User: Arginine lines this site on holo-[acyl-carrier-protein] synthase, from Gammaproteobacteria. How does a 75-residue minibinder meet it?
Target sequence: MIVGLGNDLIRVSRIERVLARHGQRFIDRLLTDEERATLPAGARRANRMAKSFAAKEALVKALGCGFRDIDHRDCGVGRSEIGAPSLRFSPAVQALLRQRGISRTHLALTDDGDWVLATVILERD
Starting binder: DEEDFRIEASFLAKGIARVLEENRGNPDLTAKEFVEKLDEEIDLDESEIDFLLENLAGADNYSAIASYIYRVLSR

This is the structural model for those sequences.
């Protein structure tokens, strides 16, 4: 049973502007250690960061909580066994999801030019 | 602009919410005072202070500050 749905649409160029303004401080606030370990250099960096930001925004919209109860580093974008993008959660967010009875999470990411779209679906058994 | 604010302010959401709640009884709260109080809560760096003041320049009281922030962060 679907109990949450969220999306976020963002321009990579906006992420580039924030990154230019704040540098490493922005990277450190947004990305988990796992995400940073695979962060590409150069031009692809901002695209990866935009996908991460959009996924996290989509998650908190699906939960209805904003970043008041979840920090951006409490979740990360990884890959499933079949190579599809997936969300990874800190122990605190795992506990939050269990408390709400959420048993499955789904992440879809797409980009076209400067645009990135993330969609998150939350399911309960 | 508002999209840049949405992105940057999302990282400050806990502190923003706390400062707004603590100052609910002060209708004359200025943007400068708001940013000073937020800096006390979460220790902003200079670029964050400049960014916040730049984006809140048109908000001169509690209601204007809160309305702007809530509208932009809810997108």
């Amino acid at each position: 049973m679907i109990v949450g749905l969220g999306n976020d649409l963002i321009r990579v160029s906006r992420i580039e502007r924030v990154l230019a303004r704040h540098g490493q401080r922005f990277i450190d606030r947004l990305l988990t250690d796992e995400e940073r370990a695979t962060l590409p250099a150069g031009a692809r960096r901002a695209n990866r960061m935009a996908k991460s930001f959009a996924a996290k925004e989509a998650l908190v919209k699906a939960l209805g909580c904003g970043f008041r109860d979840i920090d951006h580093r409490d979740c990360g974008v990884g890959r499933s066994e079949i190579g599809a993008p997936s969300l990874r959660f800190s122990p605190a967010v795992q506990a939050l999801l269990r408390q709400r009875g959420i048993s499955r999470t789904h992440l879809a990411l797409t980009d076209d030019g400067d645009w990135v779209l993330a969609t998150v679906i939350l399911e309960r058994d | 602009d508002e999209e840049d604010f949405r992105i940057e302010a999302s990282f400050l959401a806990k502190g923003i919410a706390r400062v707004l709640e603590e100052n609910r009884g002060n209708p004359d709260l200025t943007a400068k005072e708001f940013v000073e109080k937020l800096d006390e809560e979460i220790d902003l760096d200079e670029s964050e202070i400049d960014f916040l003041l730049e984006n809140l320049a048109g908000a001169d009281n509690y209601s204007a500050i809160a309305s702007y922030i809530y509208r932009v962060l809810s997108r």

Advisor: The structures here are models, so every effect on binding is a prediction, not a measurement. The target's Arg14, Arg17, Arg21, Arg25 and Arg29 border a hydrophobic patch that includes Ile15, Val18, Phe26 and Phe53. The binder lays its first helix across the patch and meets the arginines with acidic side chains.

User: D4E + I42S: good idea or bad idea for binding?

Advisor: Good idea; predicted affinity rises, and this variant becomes the running best. In the binder's first helix, Asp4 forms salt bridges with the target's Arg14 and Arg17. The longer Glu4 bridges to Arg17 and Arg21 and rests against Arg14 and Val18. Binder position 42 has no steady target contact either way. The extra reach may help, but neither change is tested alone.

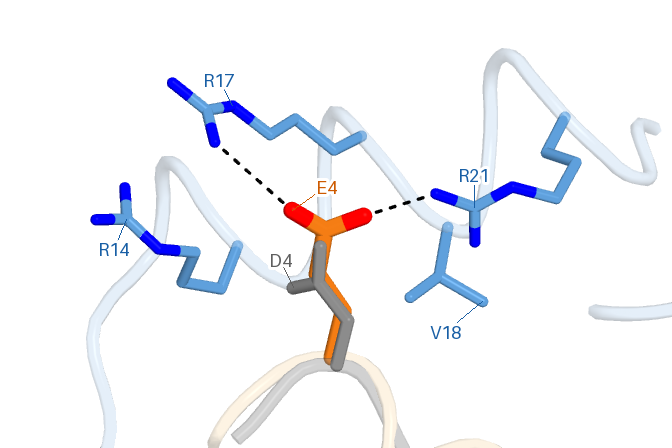
D4E beside the target's Arg14, Arg17, Val18 and Arg21, with the old side chain gray, the new one orange and target residues blue. In every panel, a dashed line is a polar contact in that particular model; the discussion ignores those that don't recur across predictions.

User: Would D1T likely compromise the binder's hold on the target?

Advisor: Yes, the predicted hold weakens. Asp1, at the binder's tip, pairs with the target's Arg14, whereas uncharged threonine only grazes Arg14 and Arg17. The binder's Glu3 picks up a bridge to Arg14, apparently without making up the loss.

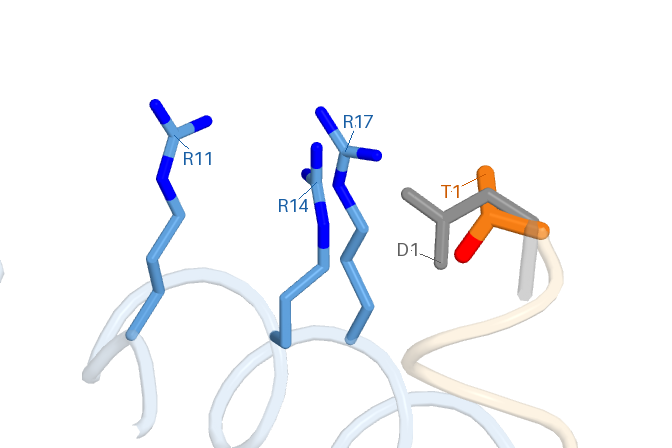
D1T near the target's Arg11, Arg14 and Arg17.

User: Estimate whether R6Q improves, impairs or maintains binding.

Advisor: It likely impairs predicted binding. The binder's Arg6 bridges to the target's Asp8 and Glu57, and glutamine hardly reaches either. Those pairings seem to outweigh any repulsion from the target's nearby Lys61.

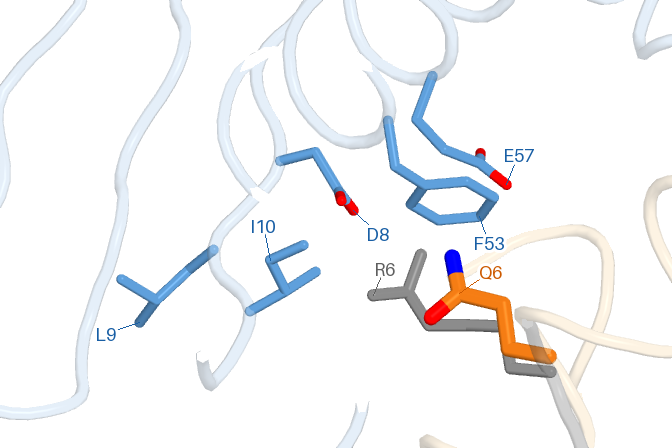
R6Q with the target's Asp8, Phe53 and Glu57.

User: Does S47L do anything to binding at all?

Advisor: Not really; it is predicted to be neutral, so the running best stands. Ser47, in the binder's third helix, hydrogen-bonds to the target's His22, while leucine just brushes His22 and Arg21. That bond appears dispensable.

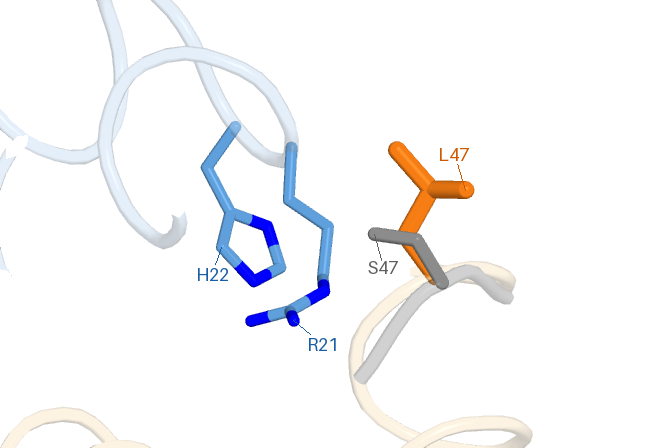
S47L beside the target's Arg21 and His22.

User: Is E4K a good or bad idea?

Advisor: Bad idea; predicted binding drops sharply. Lysine gives up Glu4's bridges to the target's Arg17 and Arg21 and puts a positive charge near Arg21. The binder's Glu3 and Glu8 lose salt bridges too, suggesting that the charge reversal unsettles its neighbors.

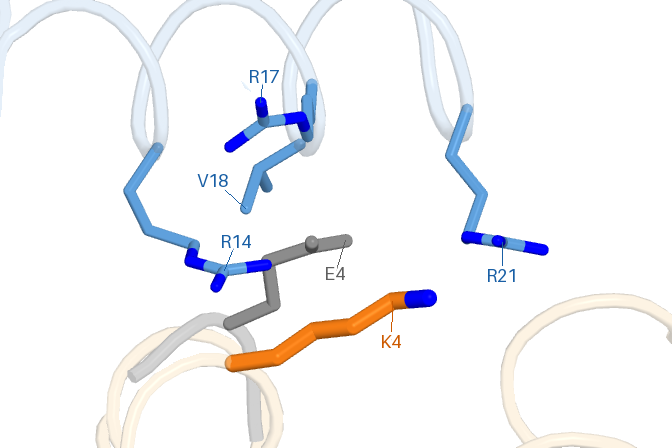
E4K among the target's Arg14, Arg17, Val18 and Arg21.

User: Would I7Y loosen the binder's grip?

Advisor: Yes, it is expected to. The binder's Ile7 nestles among the target's Ile10, Arg14, Ile15, Val18, Phe26 and Phe53. Tyrosine loses Val18 and Phe26, and the binder's Glu3 lets go of the target's Arg11. A flat, bulky ring probably fits this hollow less well than a compact, branched chain.

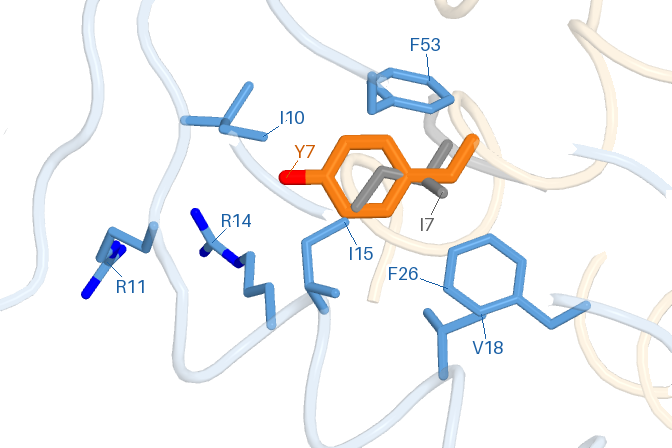
I7Y amid the target's Ile10, Ile15, Val18, Phe26 and Phe53.

User: What is your estimate for L44A + F51E?

Advisor: The pair is predicted to impair binding. Binder loop position 44 only skims the target's Arg25 either way. Phe51, in the third helix, lies against the target's Arg21, and glutamate adds a salt bridge there, but the binder's Ser47 loses its bond to the target's His22 and Glu8 its packing with Arg21. A new bridge is no guarantee of a gain, though the responsible change is unclear.

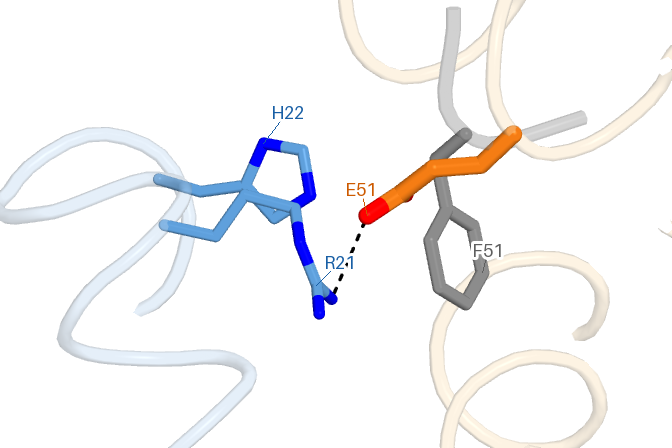
F51E next to the target's Arg21 and His22.

User: Does E8M make any difference?

Advisor: Yes, it strengthens predicted binding and joins the running best. The binder's Glu8 touches the target's Val18, bridges to Arg21 and hydrogen-bonds to His22. Methionine drops the polar bonds but stays against Val18 and His22. Meanwhile the binder's Glu54 pairs with Arg21, which Glu4 also releases, and Phe51 gains contact with His22. A nonpolar chain plausibly suits the edge of the patch, with the charge pairing supplied from elsewhere.

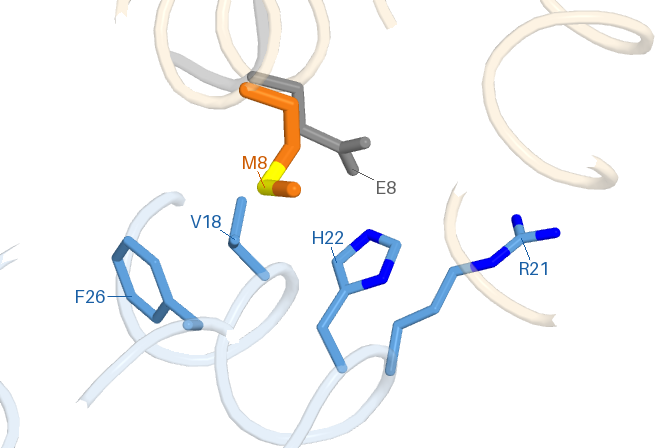
E8M with the target's Val18, Arg21, His22 and Phe26.

User: S47A + R75N: good idea or bad?

Advisor: Neither, really; predicted binding holds steady, and neither change is kept. Alanine gives up Ser47's hydrogen bond to the target's His22. The binder's last residue keeps its backbone-mediated bond to the target's Lys61, which may explain why its side chain can vary.

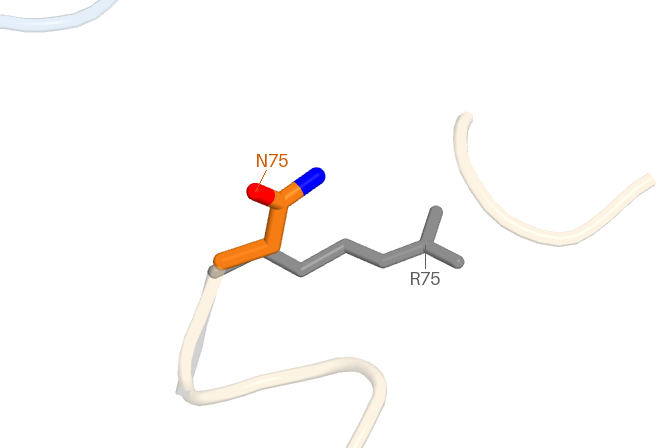
R75N, with no target residue close enough to be drawn.

User: Is A59L likely to compromise the hold?

Advisor: Unlikely; the modelled hold stays about the same, and so does the running best. Neither alanine nor leucine in this binder loop makes steady contact with the target.

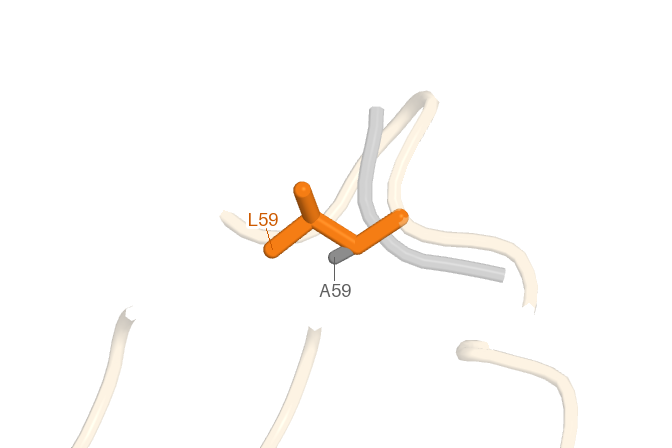
A59L, with no target residue within drawing range.

User: Would you expect A17S + S47G to improve, impair or maintain binding?

Advisor: They likely maintain predicted binding and are not carried forward. Serine at binder position 17 rests against the target's Arg68 just as alanine does. Glycine at 47 cannot make the serine's bond to the target's His22, again at no evident cost.

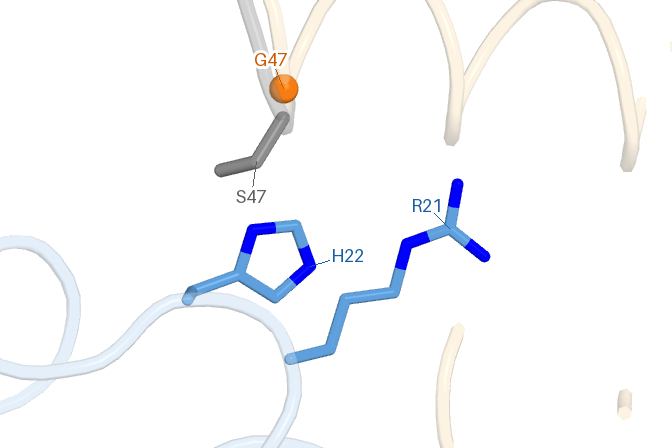
S47G near the target's Arg21 and His22.

User: Does D43F + E48Q affect binding?

Advisor: Yes, it greatly weakens predicted binding. The binder's Glu48 bridges to the target's Arg25 and Arg29, while Gln48 holds no steady contact. In the preceding loop, Phe43 trades Asp43's backbone bond with Arg25 for one with the target's His22 and leans on Arg29. Removing acids beside these arginines is a plausible cause, but the changes' shares cannot be separated.

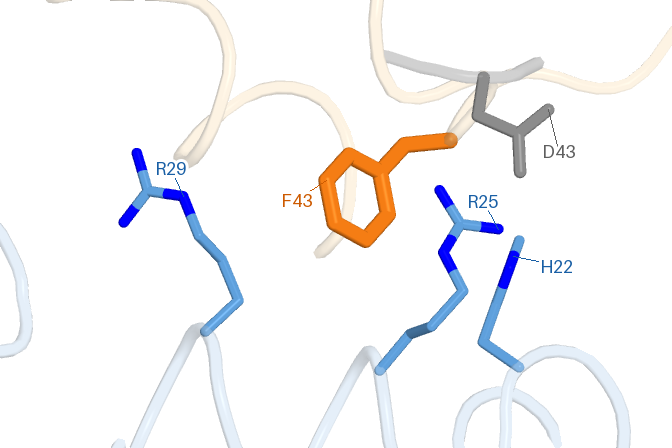
D43F with the target's His22, Arg25 and Arg29, the old binder laid onto the new pose.

User: And E4N, good idea or bad?

Advisor: Bad idea; computed affinity falls. Asparagine still touches the target's Val18 and hydrogen-bonds to Arg14, but Glu4's bridge to Arg17 is gone, as is the binder's Arg6 bridge to the target's Asp8. Together with the lysine variant, this suggests that position 4 needs negative charge.

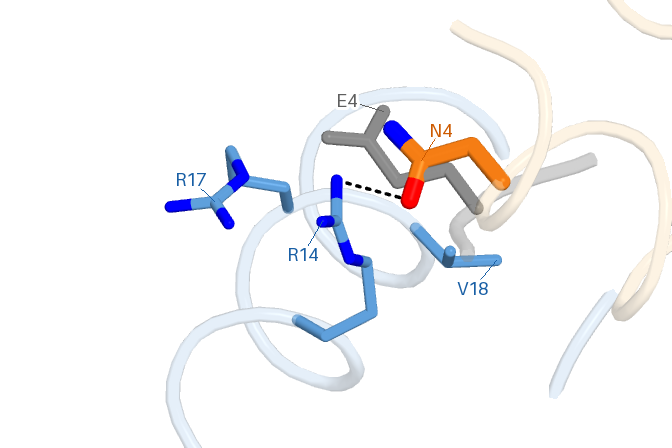
E4N beside the target's Arg14, Arg17 and Val18.

User: Would E48Y compromise the hold?

Advisor: Yes, the modelled hold slackens. Tyrosine lies against the target's Arg29 but forfeits Glu48's bridges to Arg25 and Arg29. The binder's Asp45 pairs with Arg25 instead, seemingly an incomplete substitute. With this change isolated, the case for an acid at 48 is firmer.

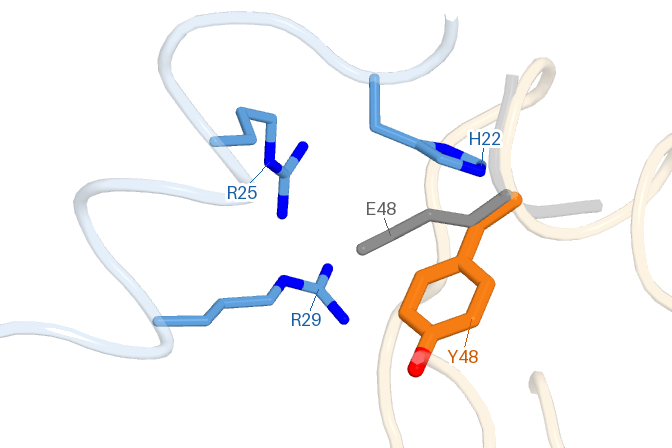
E48Y with the target's His22, Arg25 and Arg29.

User: Estimate the effect of D1E + F11W.

Advisor: Predicted binding is severely impaired. Glu1 loses Asp1's bridges to the target's Arg14 and Arg17. In the binder's first helix, Phe11 sits among the target's Phe26, Arg29, Leu30, Phe53 and His72; tryptophan gains Val18 but leaves Leu30, Phe53 and His72. The binder's Ile7 and Met8 also lose some packing. The larger ring may be too bulky, although either change could contribute.

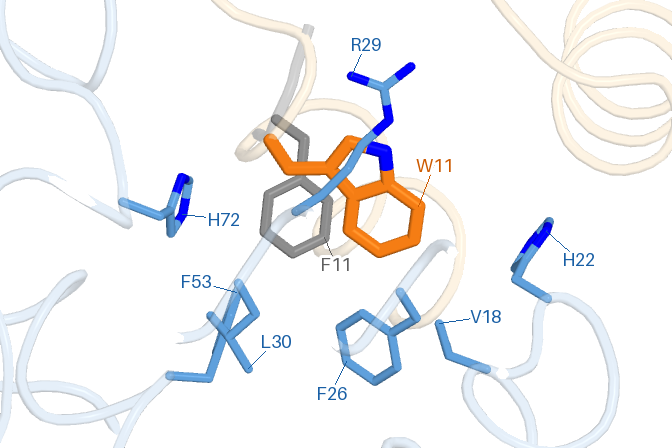
F11W among the target's Val18, Phe26, Arg29, Leu30, Phe53 and His72.

User: Does I7F + D45Y do anything to binding?

Advisor: Yes, predicted binding becomes much weaker. Phe7 loses Ile7's contacts with the target's Ile10 and Phe26, while binder loop position 45 stays against the target's Arg25 despite losing its charge. The tyrosine variant at 7 makes poor ring fit a reasonable suspect, but D45Y may add to the damage.

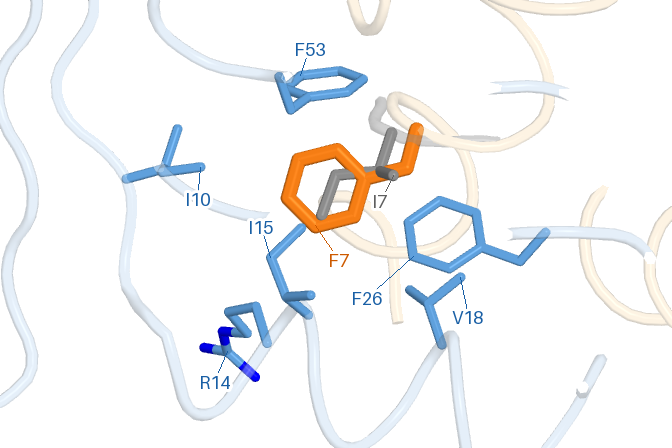
I7F amid the target's Ile10, Ile15, Val18, Phe26 and Phe53.

User: F11L: good idea or bad idea?

Advisor: Good idea; predicted affinity rises, making this the running best. Leucine keeps Phe11's contacts with the target's Phe26, Arg29, Leu30 and His72, giving up Phe53. The binder's Ser10 gains a hydrogen bond to the target's Glu57, and the binder's Leu12 and Asp43 now engage Arg29. The smaller side chain may let the helix settle more snugly.

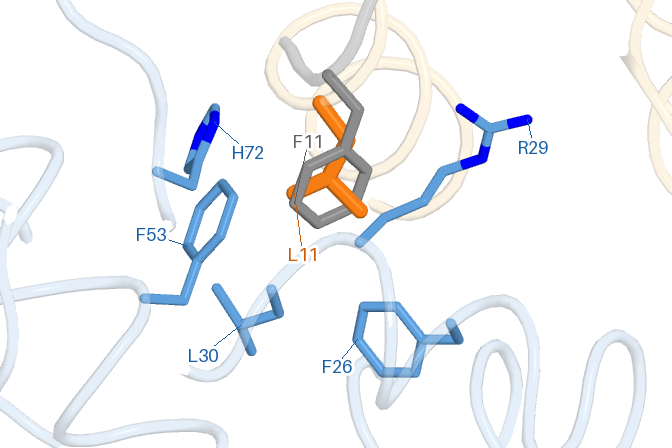
F11L with the target's Phe26, Arg29, Leu30, Phe53 and His72.

User: Which design comes out best overall?

Advisor: The one carrying D4E + E8M + F11L + I42S. It is predicted to bind far better than the start, with a confidently modelled interface.
Final binder: DEEEFRIMASLLAKGIARVLEENRGNPDLTAKEFVEKLDEESDLDESEIDFLLENLAGADNYSAIASYIYRVLSR

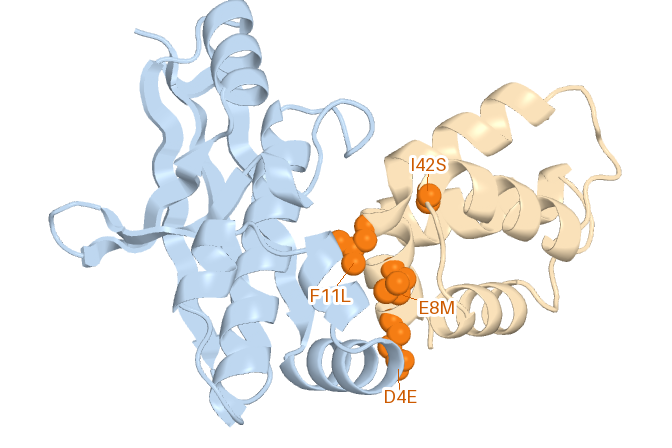
The whole final complex, with the target pale blue, the binder pale orange and side chains that differ from the start as orange spheres.

User: So what does this target want from a binder?

Advisor: The predictions favor nonaromatic, hydrophobic side chains along the binder's first helix: isoleucine at 7 and leucine at 11 in the target's hydrophobic patch, and methionine at 8 against its Val18 and His22.

Around that core, they favor complementary charges. The binder's Asp1 meets the target's Arg14, Glu4 meets Arg17, and Glu48 meets Arg25 and Arg29, while the binder's Arg6 answers the target's Asp8 and Glu57. Binder positions 17, 47, 59 and 75 appear tolerant of the changes tried.

The models argue against aromatic rings at 7, probably against extra bulk at 11, and against removing the charge at 1, 4, 6 or 48. Above all, they disfavor a positive charge at position 4, facing the target's arginines.